# Fitting a nanobody to RidA

An aspartate sits in a loop just past an alanine-rich helix, a charged landmark on a patch of mostly small or nonpolar side chains. It belongs to our target, the enamine deaminase RidA from Actinomycetota, and the binder is a 113-residue nanobody. All structures and binding effects here come from computer prediction, not from experiments.

Target sequence: MSRESVDAPGCGHATPIPAASRIGPLLASSVVAPYDVGTREVPADAGEQVANVFRRAGLILAAADAGWADVLRITFFTTGPATRDAIDRVWTEHFPDPESRPARHTQLVTLPAGMEVQCEFLAVLPA

Starting nanobody: DVQLQASGGGSVQAGGSLRLSCVASQNISSFYAVGWYRQVPGSQRERVALIVDDYILAAGSVEGRFTISRDNAKNSIYLQMNNLKPEDSAVYYCRAIDRRYYWGQGTQVTVSS

Predicted structure:
């Protein structure tokens, strides 16, 4: 199986990394930043940043011909506890069945100025 | 169960136009993504155009020639195909995604030189 880069318009990086990388059924995203879609603008509100991270992750999934049901794990990177309630709300909207949710881990980190949340995800694509 | 019914395929000369339609059995606003894929024999299905929320993901090869749209009131997804080329010949499938994946039956598009 060869490795393929996934490009999602509006989700590009300033550095030489793809939006995601795929080998066979395995898809791994690069960093998913909280920009307004199609811009490099980070909203001040943490809830809006969380919504942006999920929206951009959804675009990457769609660009890989995948969906939220294929997500195995999401790791969140946050600057403080204020984002957790916002993450939980959007999380339960995307993953309402408690018997079928991705694995989740949240790490407290330093992020670029203005950002309060980022994520990365792993997905398993259908055969 | 979700059903997607595609129509509008046919034969056309290069440079011509076709409009594909796909009618869903349920409210299309409930889907995370809706759109069109195509497949030539011996190849994998490839994305032609997909609407994800309000964002459009379109293949570079059709950019400027194909326009995807939806009509929520009619539960319909459309693909307007202009300036068709022989390499656009394929079976076209509509697709919907929520927590599951749904495919329509294919509709054949044939573009002759």
């Amino acid at each position: 199986m060869s490795r393929e880069s996934v490009d999602a318009p509006g989700c590009g990086h300033a550095t030489p990394i793809p939006a995601a990388s795929r080998i066979g059924p395995l898809l791994a995203s690069s960093v998913v930043a909280p920009y307004d879609v199609g811009t490099r603008e980070v909203p001040a509100d943490a809830g809006e940043q969380v919504a942006n991270v999920f929206r951009r992750a959804g675009l990457i999934l769609a660009a890989a011909d995948a969906g939220w049901a294929d997500v195995l794990r999401i790791t969140f990177f946050t600057t403080g506890p204020a984002t957790r309630d916002a993450i939980d709300r959007v999380w339960t909207e995307h993953f309402p069945d408690p018997e079928s949710r991705p694995a989740r881990h949240t790490q407290l980190v330093t992020l670029p100025a203005g950002m309060e949340v980022q994520c990365e995800f792993l997905a398993v694509l259908p055969a | 169960d979700v059903q997607l019914q595609a129509s509008g395929g046919g034969s056309v000369q290069a440079g011509g136009s076709l409009r594909l339609s796909c009618v869903a059995s349920q409210n299309i606003s409930s889907f995370y993504a809706v759109g069109w894929y195509r497949q030539v024999p011996g190849s994998q299905r490839e994305r032609v155009a997909l609407i994800v929320d309000d964002y459009i993901l379109a293949a570079g090869s059709v950019e400027g020639r194909f326009t995807i749209s939806r009509d929520n009131a009619k539960n319909s997804i459309y693909l307007q195909m202009n300036n068709l080329k022989p390499e656009d010949s394929a079976v076209y499938y509509c697709r919907a995604i929520d927590r599951r994946y749904y495919w329509g039956q294919g509709t054949q598009v044939t573009v002759s030189s």

Residues are numbered sequentially along each chain, not by an antibody scheme. In the starting model, the binder's framework residues Tyr37 and Arg47 hold that aspartate, target Asp65, through a hydrogen bond and a salt bridge, while the three CDR loops reach the surrounding surface. Each step alters the current lead, the best design so far, and is compared with it.

1. Binder Tyr32, in CDR1, lies against target Gly58 and Trp68 and hydrogen-bonds to the Gly58 backbone. What happens to binding if we change Tyr32 to Lys? It is predicted to weaken. The model finds no reliable placement for the variant, perhaps because a flexible, charged chain cannot cover this patch as a ring does.

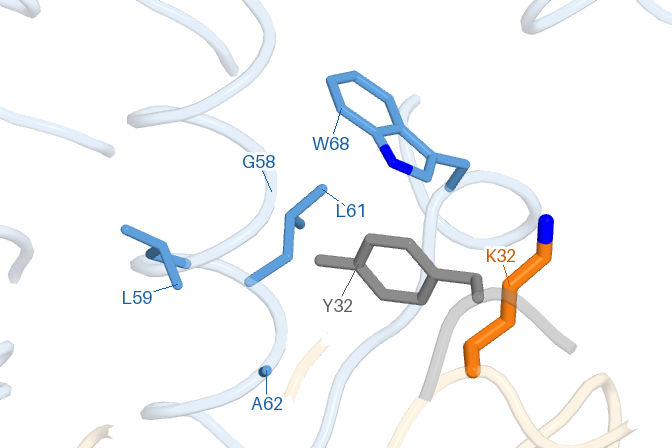
Tyr32 to Lys, with the old side chain in gray, the new one in orange, and target Gly58, Leu59, Leu61, Ala62 and Trp68 in blue. Throughout, dashed lines are the polar contacts of just the one model drawn; some don't hold up in repeat predictions, and the text doesn't count them.

2. Next door, binder Ala33 makes no lasting contact with the target. Does Ala33 to Ser outperform the current lead? No, it is predicted to underperform, and its docking becomes uncertain. The contacts don't explain why.

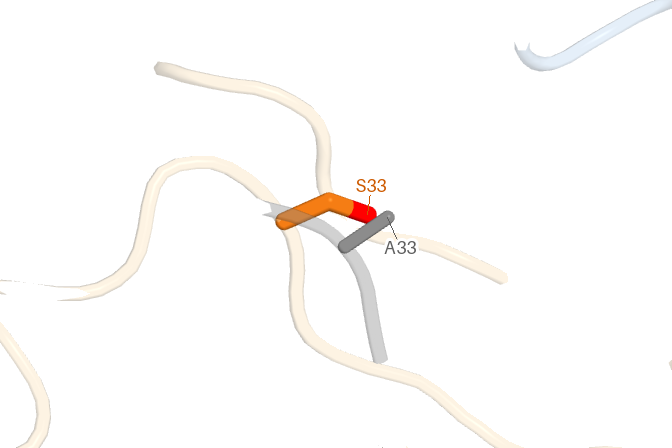
Ala33 to Ser, with no target residue near enough to show.

3. Binder Asp53, in CDR2, forms a salt bridge with target Arg55. Is Asp53 to Asn likely to make the binder stickier? No, predicted binding is about the same. Asn keeps no steady contact, which suggests the bridge adds little, as is common for charge pairs exposed to water. Asp53 stays.

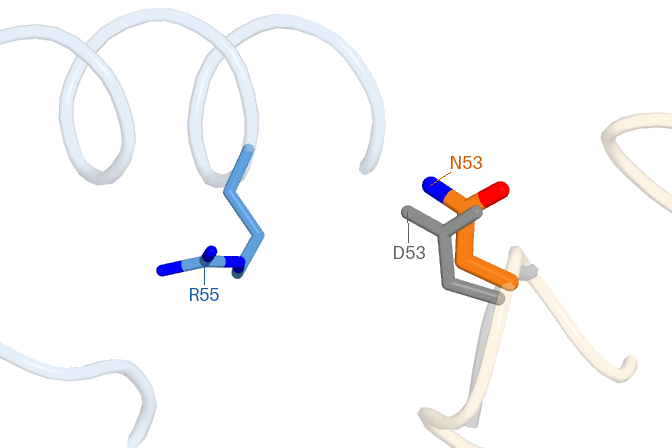
Asp53 to Asn, beside target Arg55.

4. Binder Tyr55, in CDR2, touches target Pro9, Val37 and Leu59. In CDR3, Arg99 touches target Pro96, and Tyr101 meets target Ala66, Gly67 and Asp70. Both tyrosines also make hydrogen bonds. What if we combine Tyr55 to Met, Arg99 to Ile and Tyr101 to Leu? Predicted binding gets weaker, with no dependable pose. Losing the rings and their hydroxyls may matter, but no single substitution can be blamed.

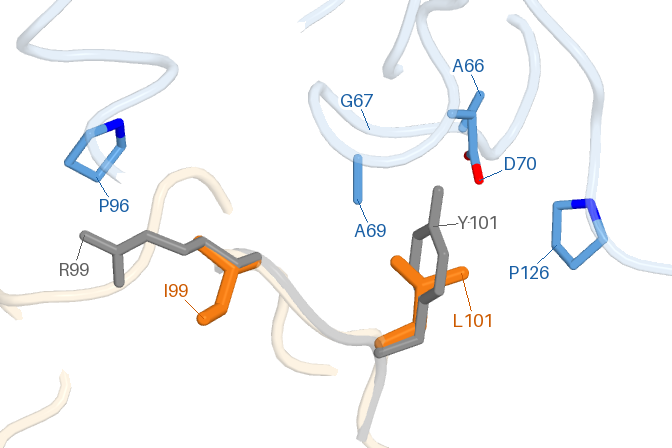
Tyr101 to Leu and Arg99 to Ile, laid onto the earlier design's pose near target Ala66, Gly67, Asp70 and Pro96.

5. Binder Leu50, in CDR2, rests on target Ala62. Is it fair to say that Leu50 to Asn beats the current lead? No, it does worse in the prediction, and no clear binding position emerges. A polar amide is probably a poor partner for alanine's methyl group.

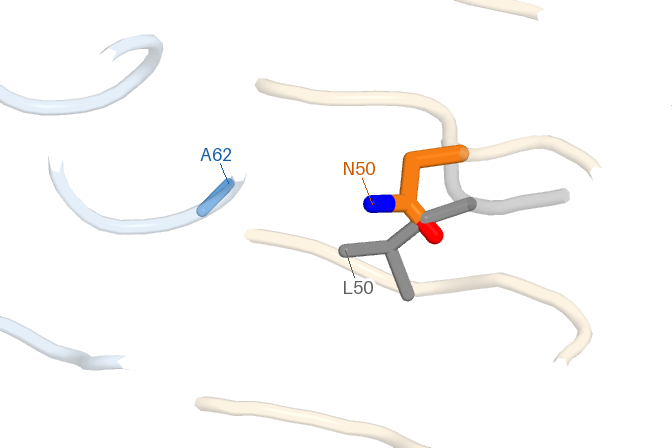
Leu50 to Asn, beside target Ala62.

6. The current lead is still the starting design, with its Tyr32 on target Gly58 and Trp68. Is Tyr32 to Phe likely to make it stickier? Yes, predicted binding improves, and Phe32 is carried forward. The hydrogen bond to Gly58 goes, but the ring now also touches target Ala62 and Gly67. Elsewhere, binder Tyr55 stops leaning on target Pro9. Shedding the hydroxyl may let the ring settle more closely against these small residues.

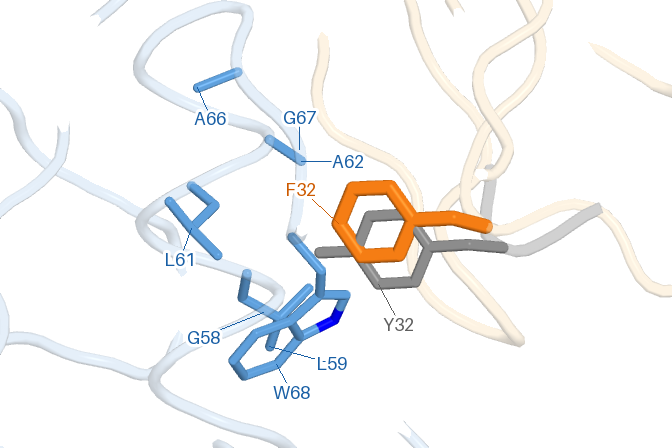
Tyr32 to Phe, among target Gly58, Ala62, Gly67 and Trp68.

7. Binder Val34, in CDR1, has no steady target contact, Arg99 touches target Pro96, and Tyr101 hydrogen-bonds to target Asp70 and the Gly67 backbone. What happens with Val34 to Met, Arg99 to Lys and Tyr101 to His together? Modelled binding improves, and all three are kept. His101 still bonds to Asp70 and touches target Ala66 and Pro126, Lys99 grazes target Ala69, and Met34 stays out of contact. Binder Arg95 gains a hydrogen bond to the target's Asp65 backbone, and Leu50 picks up its contact with target Ala62 again. CDR3 may be better seated, but the credit belongs to the set.

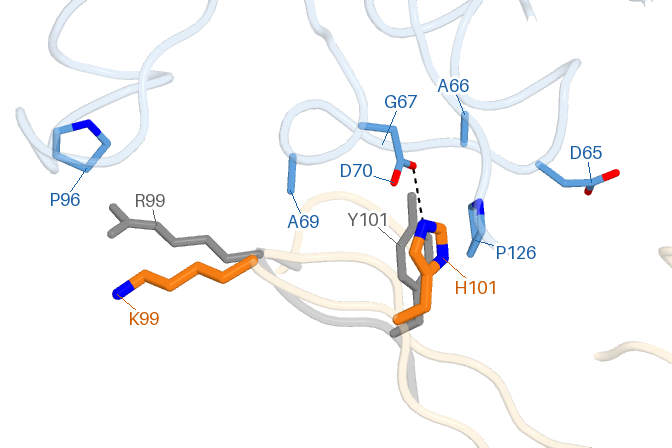
Tyr101 to His and Arg99 to Lys, near target Ala66, Ala69, Asp70, Pro96 and Pro126.

8. Binder Phe32 covers target Gly58, Ala62, Gly67 and Trp68. Does Phe32 to Ile outperform the current lead? No, it is predicted to fall far behind, and the model cannot place it with confidence. Being nonpolar seems insufficient here. Glycines leave backbone exposed, and a flat ring probably covers it better than either Ile or Lys.

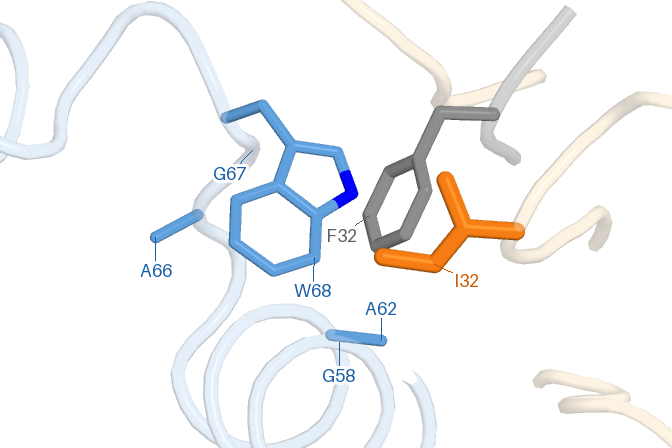
Phe32 to Ile, facing target Gly58, Ala62, Gly67 and Trp68.

9. Binder Leu57, in CDR2, sits against target Pro9, Ala62 and Ala63. Is Leu57 to Arg likely to tighten the grip? No, the computed binding is far weaker, without a settled pose. These nonpolar side chains probably offer nothing to offset the cost of burying a charge.

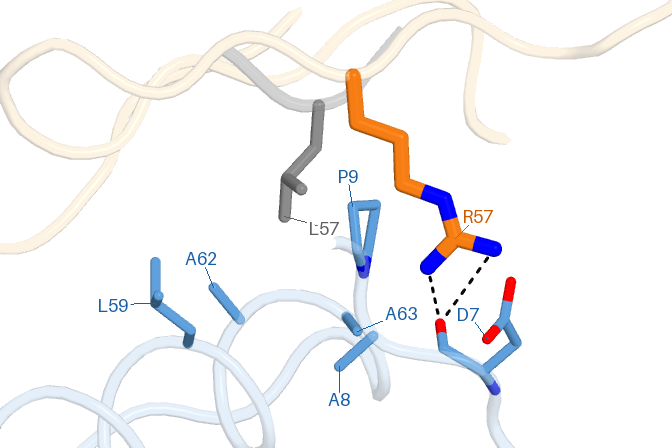
Leu57 to Arg, near target Asp7, Pro9, Leu59, Ala62 and Ala63.

10. Binder Tyr55 now touches the target's Val37, Arg55 and Leu59. What happens if we change Tyr55 to Arg? Very little: predicted binding is roughly unchanged, and Tyr stays. The new side chain loses touch with target Arg55 but still reaches Val37 and Leu59, so its long stem and flat tip may stand in for the ring.

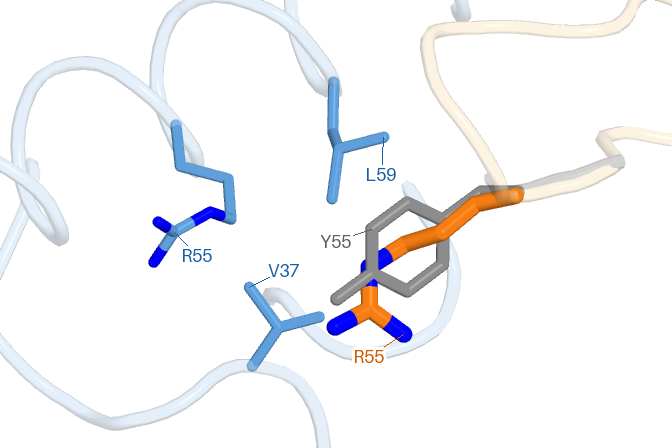
Binder Tyr55 to Arg, with the target's Val37, Arg55 and Leu59.

11. Starting from the same tyrosine and the same contacts, does Tyr55 to Met beat the current lead? No, it is predicted to bind less well. Met also reaches target Val37 and Leu59, and binder Arg95 even gains a salt bridge to target Asp65, so the contacts don't account for the drop. The flat, polar end shared by Tyr and Arg may matter.

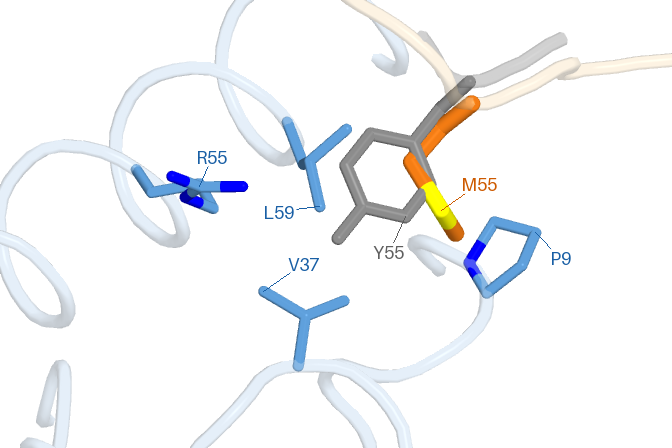
Binder Tyr55 to Met, with the target's Pro9, Val37, Arg55 and Leu59.

12. Binder Leu57 still spans target Pro9, Ala62 and Ala63. Is Leu57 to Val likely to make the binder stickier? No, it is expected to be far less sticky, and its placement is unreliable. Val is nonpolar but shorter, so it may fail to fill the space between the proline and the helix.

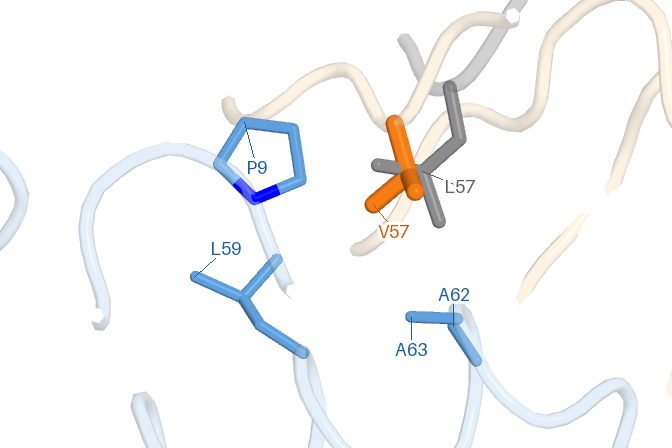
Leu57 to Val, near target Pro9, Leu59, Ala62 and Ala63.

13. Binder Arg95, at the base of CDR3, hydrogen-bonds to the backbone of target Asp65. What happens if we go with Arg95 to His? Predicted binding gets much weaker. His makes no lasting target contact, probably because it is too short. It is also mostly uncharged, which may reduce attraction to the aspartate.

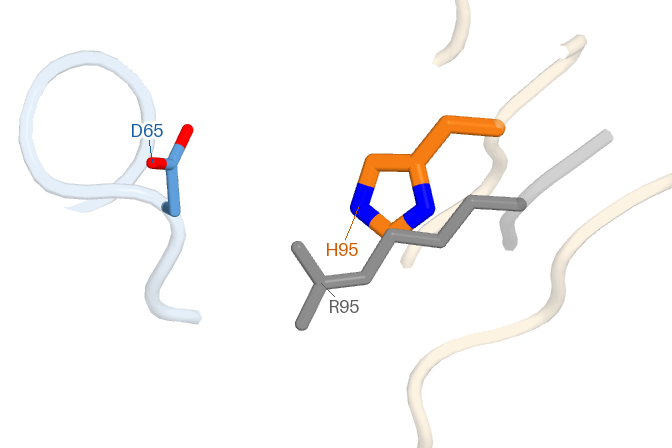
Arg95 to His, beside target Asp65.

14. Binder Leu50 leans on target Ala62. Does Leu50 to Arg outperform the current lead? No, it is predicted to do far worse. Yet Arg50 hydrogen-bonds to the backbone of target Ala62 and Ala63 and forms a salt bridge with Asp65, as binder Arg95 now does too. Binder Arg47 comes to rest on Asp65, loses its packing against Ala63 and ends up near the like charge of target Arg22. Crowded positive charges and a lost nonpolar contact plausibly outweigh the new bonds.

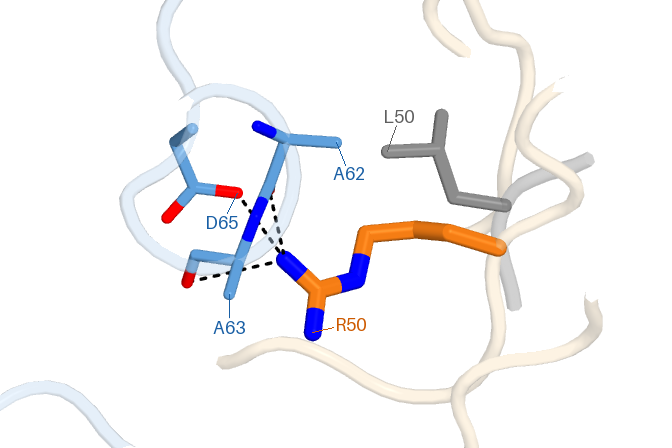
Leu50 to Arg, with target Ala62, Ala63 and Asp65.

15. Binder Leu57 remains on target Pro9, Ala62 and Ala63. Is Leu57 to Phe likely to tighten the grip? Yes, modelled binding improves, and Phe57 joins the current lead. The ring keeps those partners and adds target Leu59, while binder Arg47 gains a hydrogen bond to the Ala62 backbone. Together with Val and Arg, this suggests a space that suits a large, uncharged side chain.

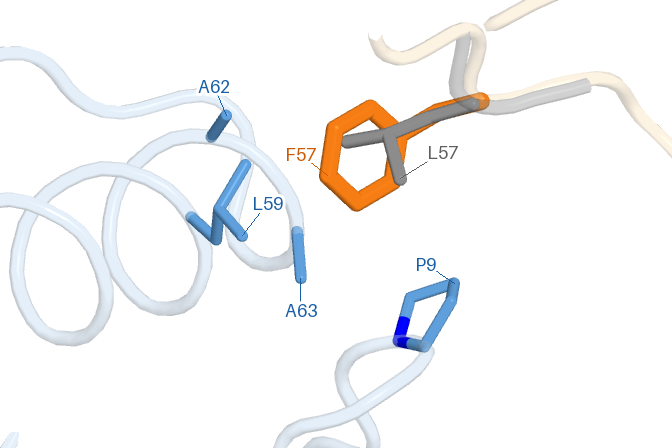
Leu57 to Phe, near target Pro9, Leu59, Ala62 and Ala63.

16. Binder Asp98, in CDR3, only brushes target Ala69. What happens if we change Asp98 to Gly? Binding is predicted to improve, so Gly98 is kept. The contact is just as faint as before and doesn't explain the gain. Glycine may relax the loop, or it may help to remove a negative charge from a loop that faces target Asp65 and Asp70.

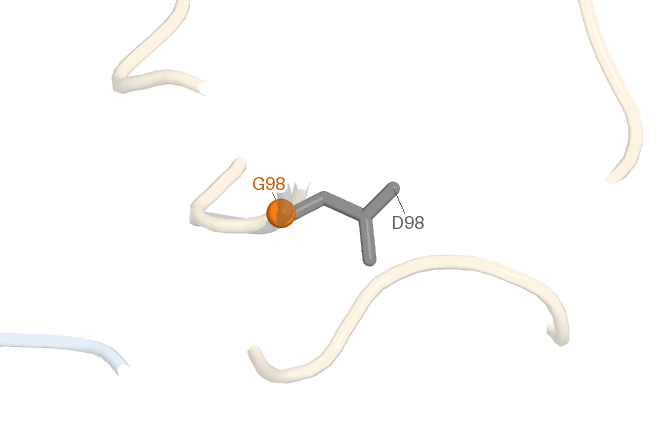
Asp98 to Gly, with no target residue near enough to show.

17. Binder Ile28, in CDR1, has no steady target contact, while Val52, in CDR2, touches target Leu59 and Ala62. Does Ile28 to Pro with Val52 to Ala outperform the current lead? Yes, it is predicted to bind better, and both are kept. Pro28 stays off the target, and Ala52 only skims Ala62. Binder Phe32 gains target Leu61, while His101 loses target Ala66. Proline might stiffen CDR1 and alanine might make room for nearby rings, but their effects cannot be separated.

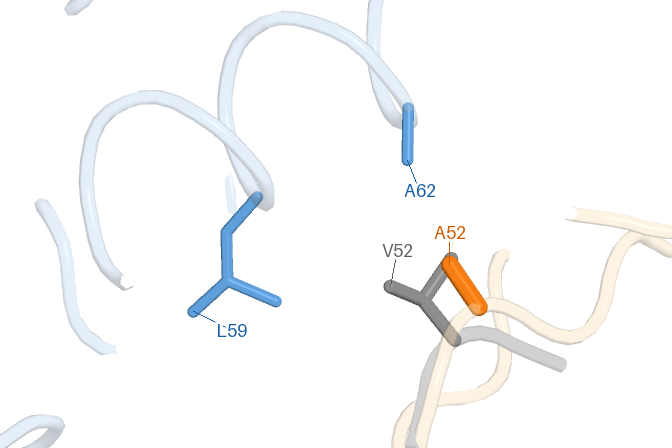
Val52 to Ala, beside target Leu59 and Ala62.

That variant is the best design overall, with a confidently modelled interface and far better predicted binding than the start. It carries Pro28, Phe32, Met34, Ala52, Phe57, Gly98, Lys99 and His101.

Final nanobody: DVQLQASGGGSVQAGGSLRLSCVASQNPSSFFAMGWYRQVPGSQRERVALIADDYIFAAGSVEGRFTISRDNAKNSIYLQMNNLKPEDSAVYYCRAIGKRHYWGQGTQVTVSS

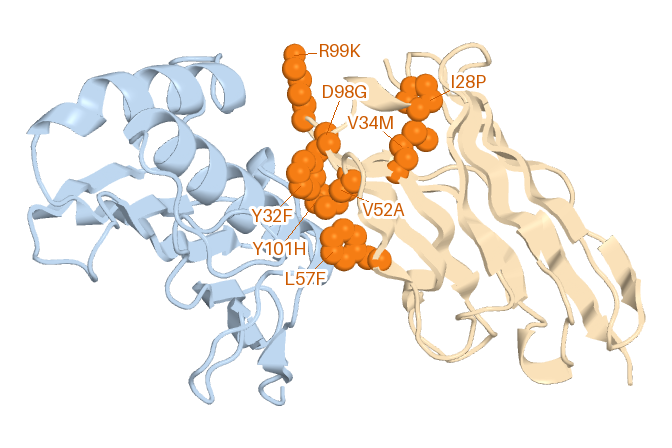
The final complex, with the target in pale blue, the binder in pale orange and the side chains that differ from the start as orange spheres.

So what does RidA want from a binder? The predictions favor flat, nonpolar rings along its helix: binder Phe32 over target Gly58, Leu61, Ala62, Gly67 and Trp68, and binder Phe57 over target Pro9, Leu59, Ala62 and Ala63. Binder Leu50 adds a nonpolar contact with Ala62, while position 55 takes Tyr or Arg about equally well against target Val37 and Leu59.

Around target Asp65, the favored design keeps binder Tyr37 and Arg47, though neither was varied, along with a long Arg at 95 and nonpolar contact from Ile97. Binder His101 supplies a hydrogen bond to target Asp70, and Gly is preferred to Asp at binder position 98.

On the binder, the predictions argue against losing the ring at 32, a short or charged side chain at 57, a polar or charged one at 50, Ser at 33, Met at 55 and His at 95. They favor close nonpolar coverage of this surface over extra salt bridges.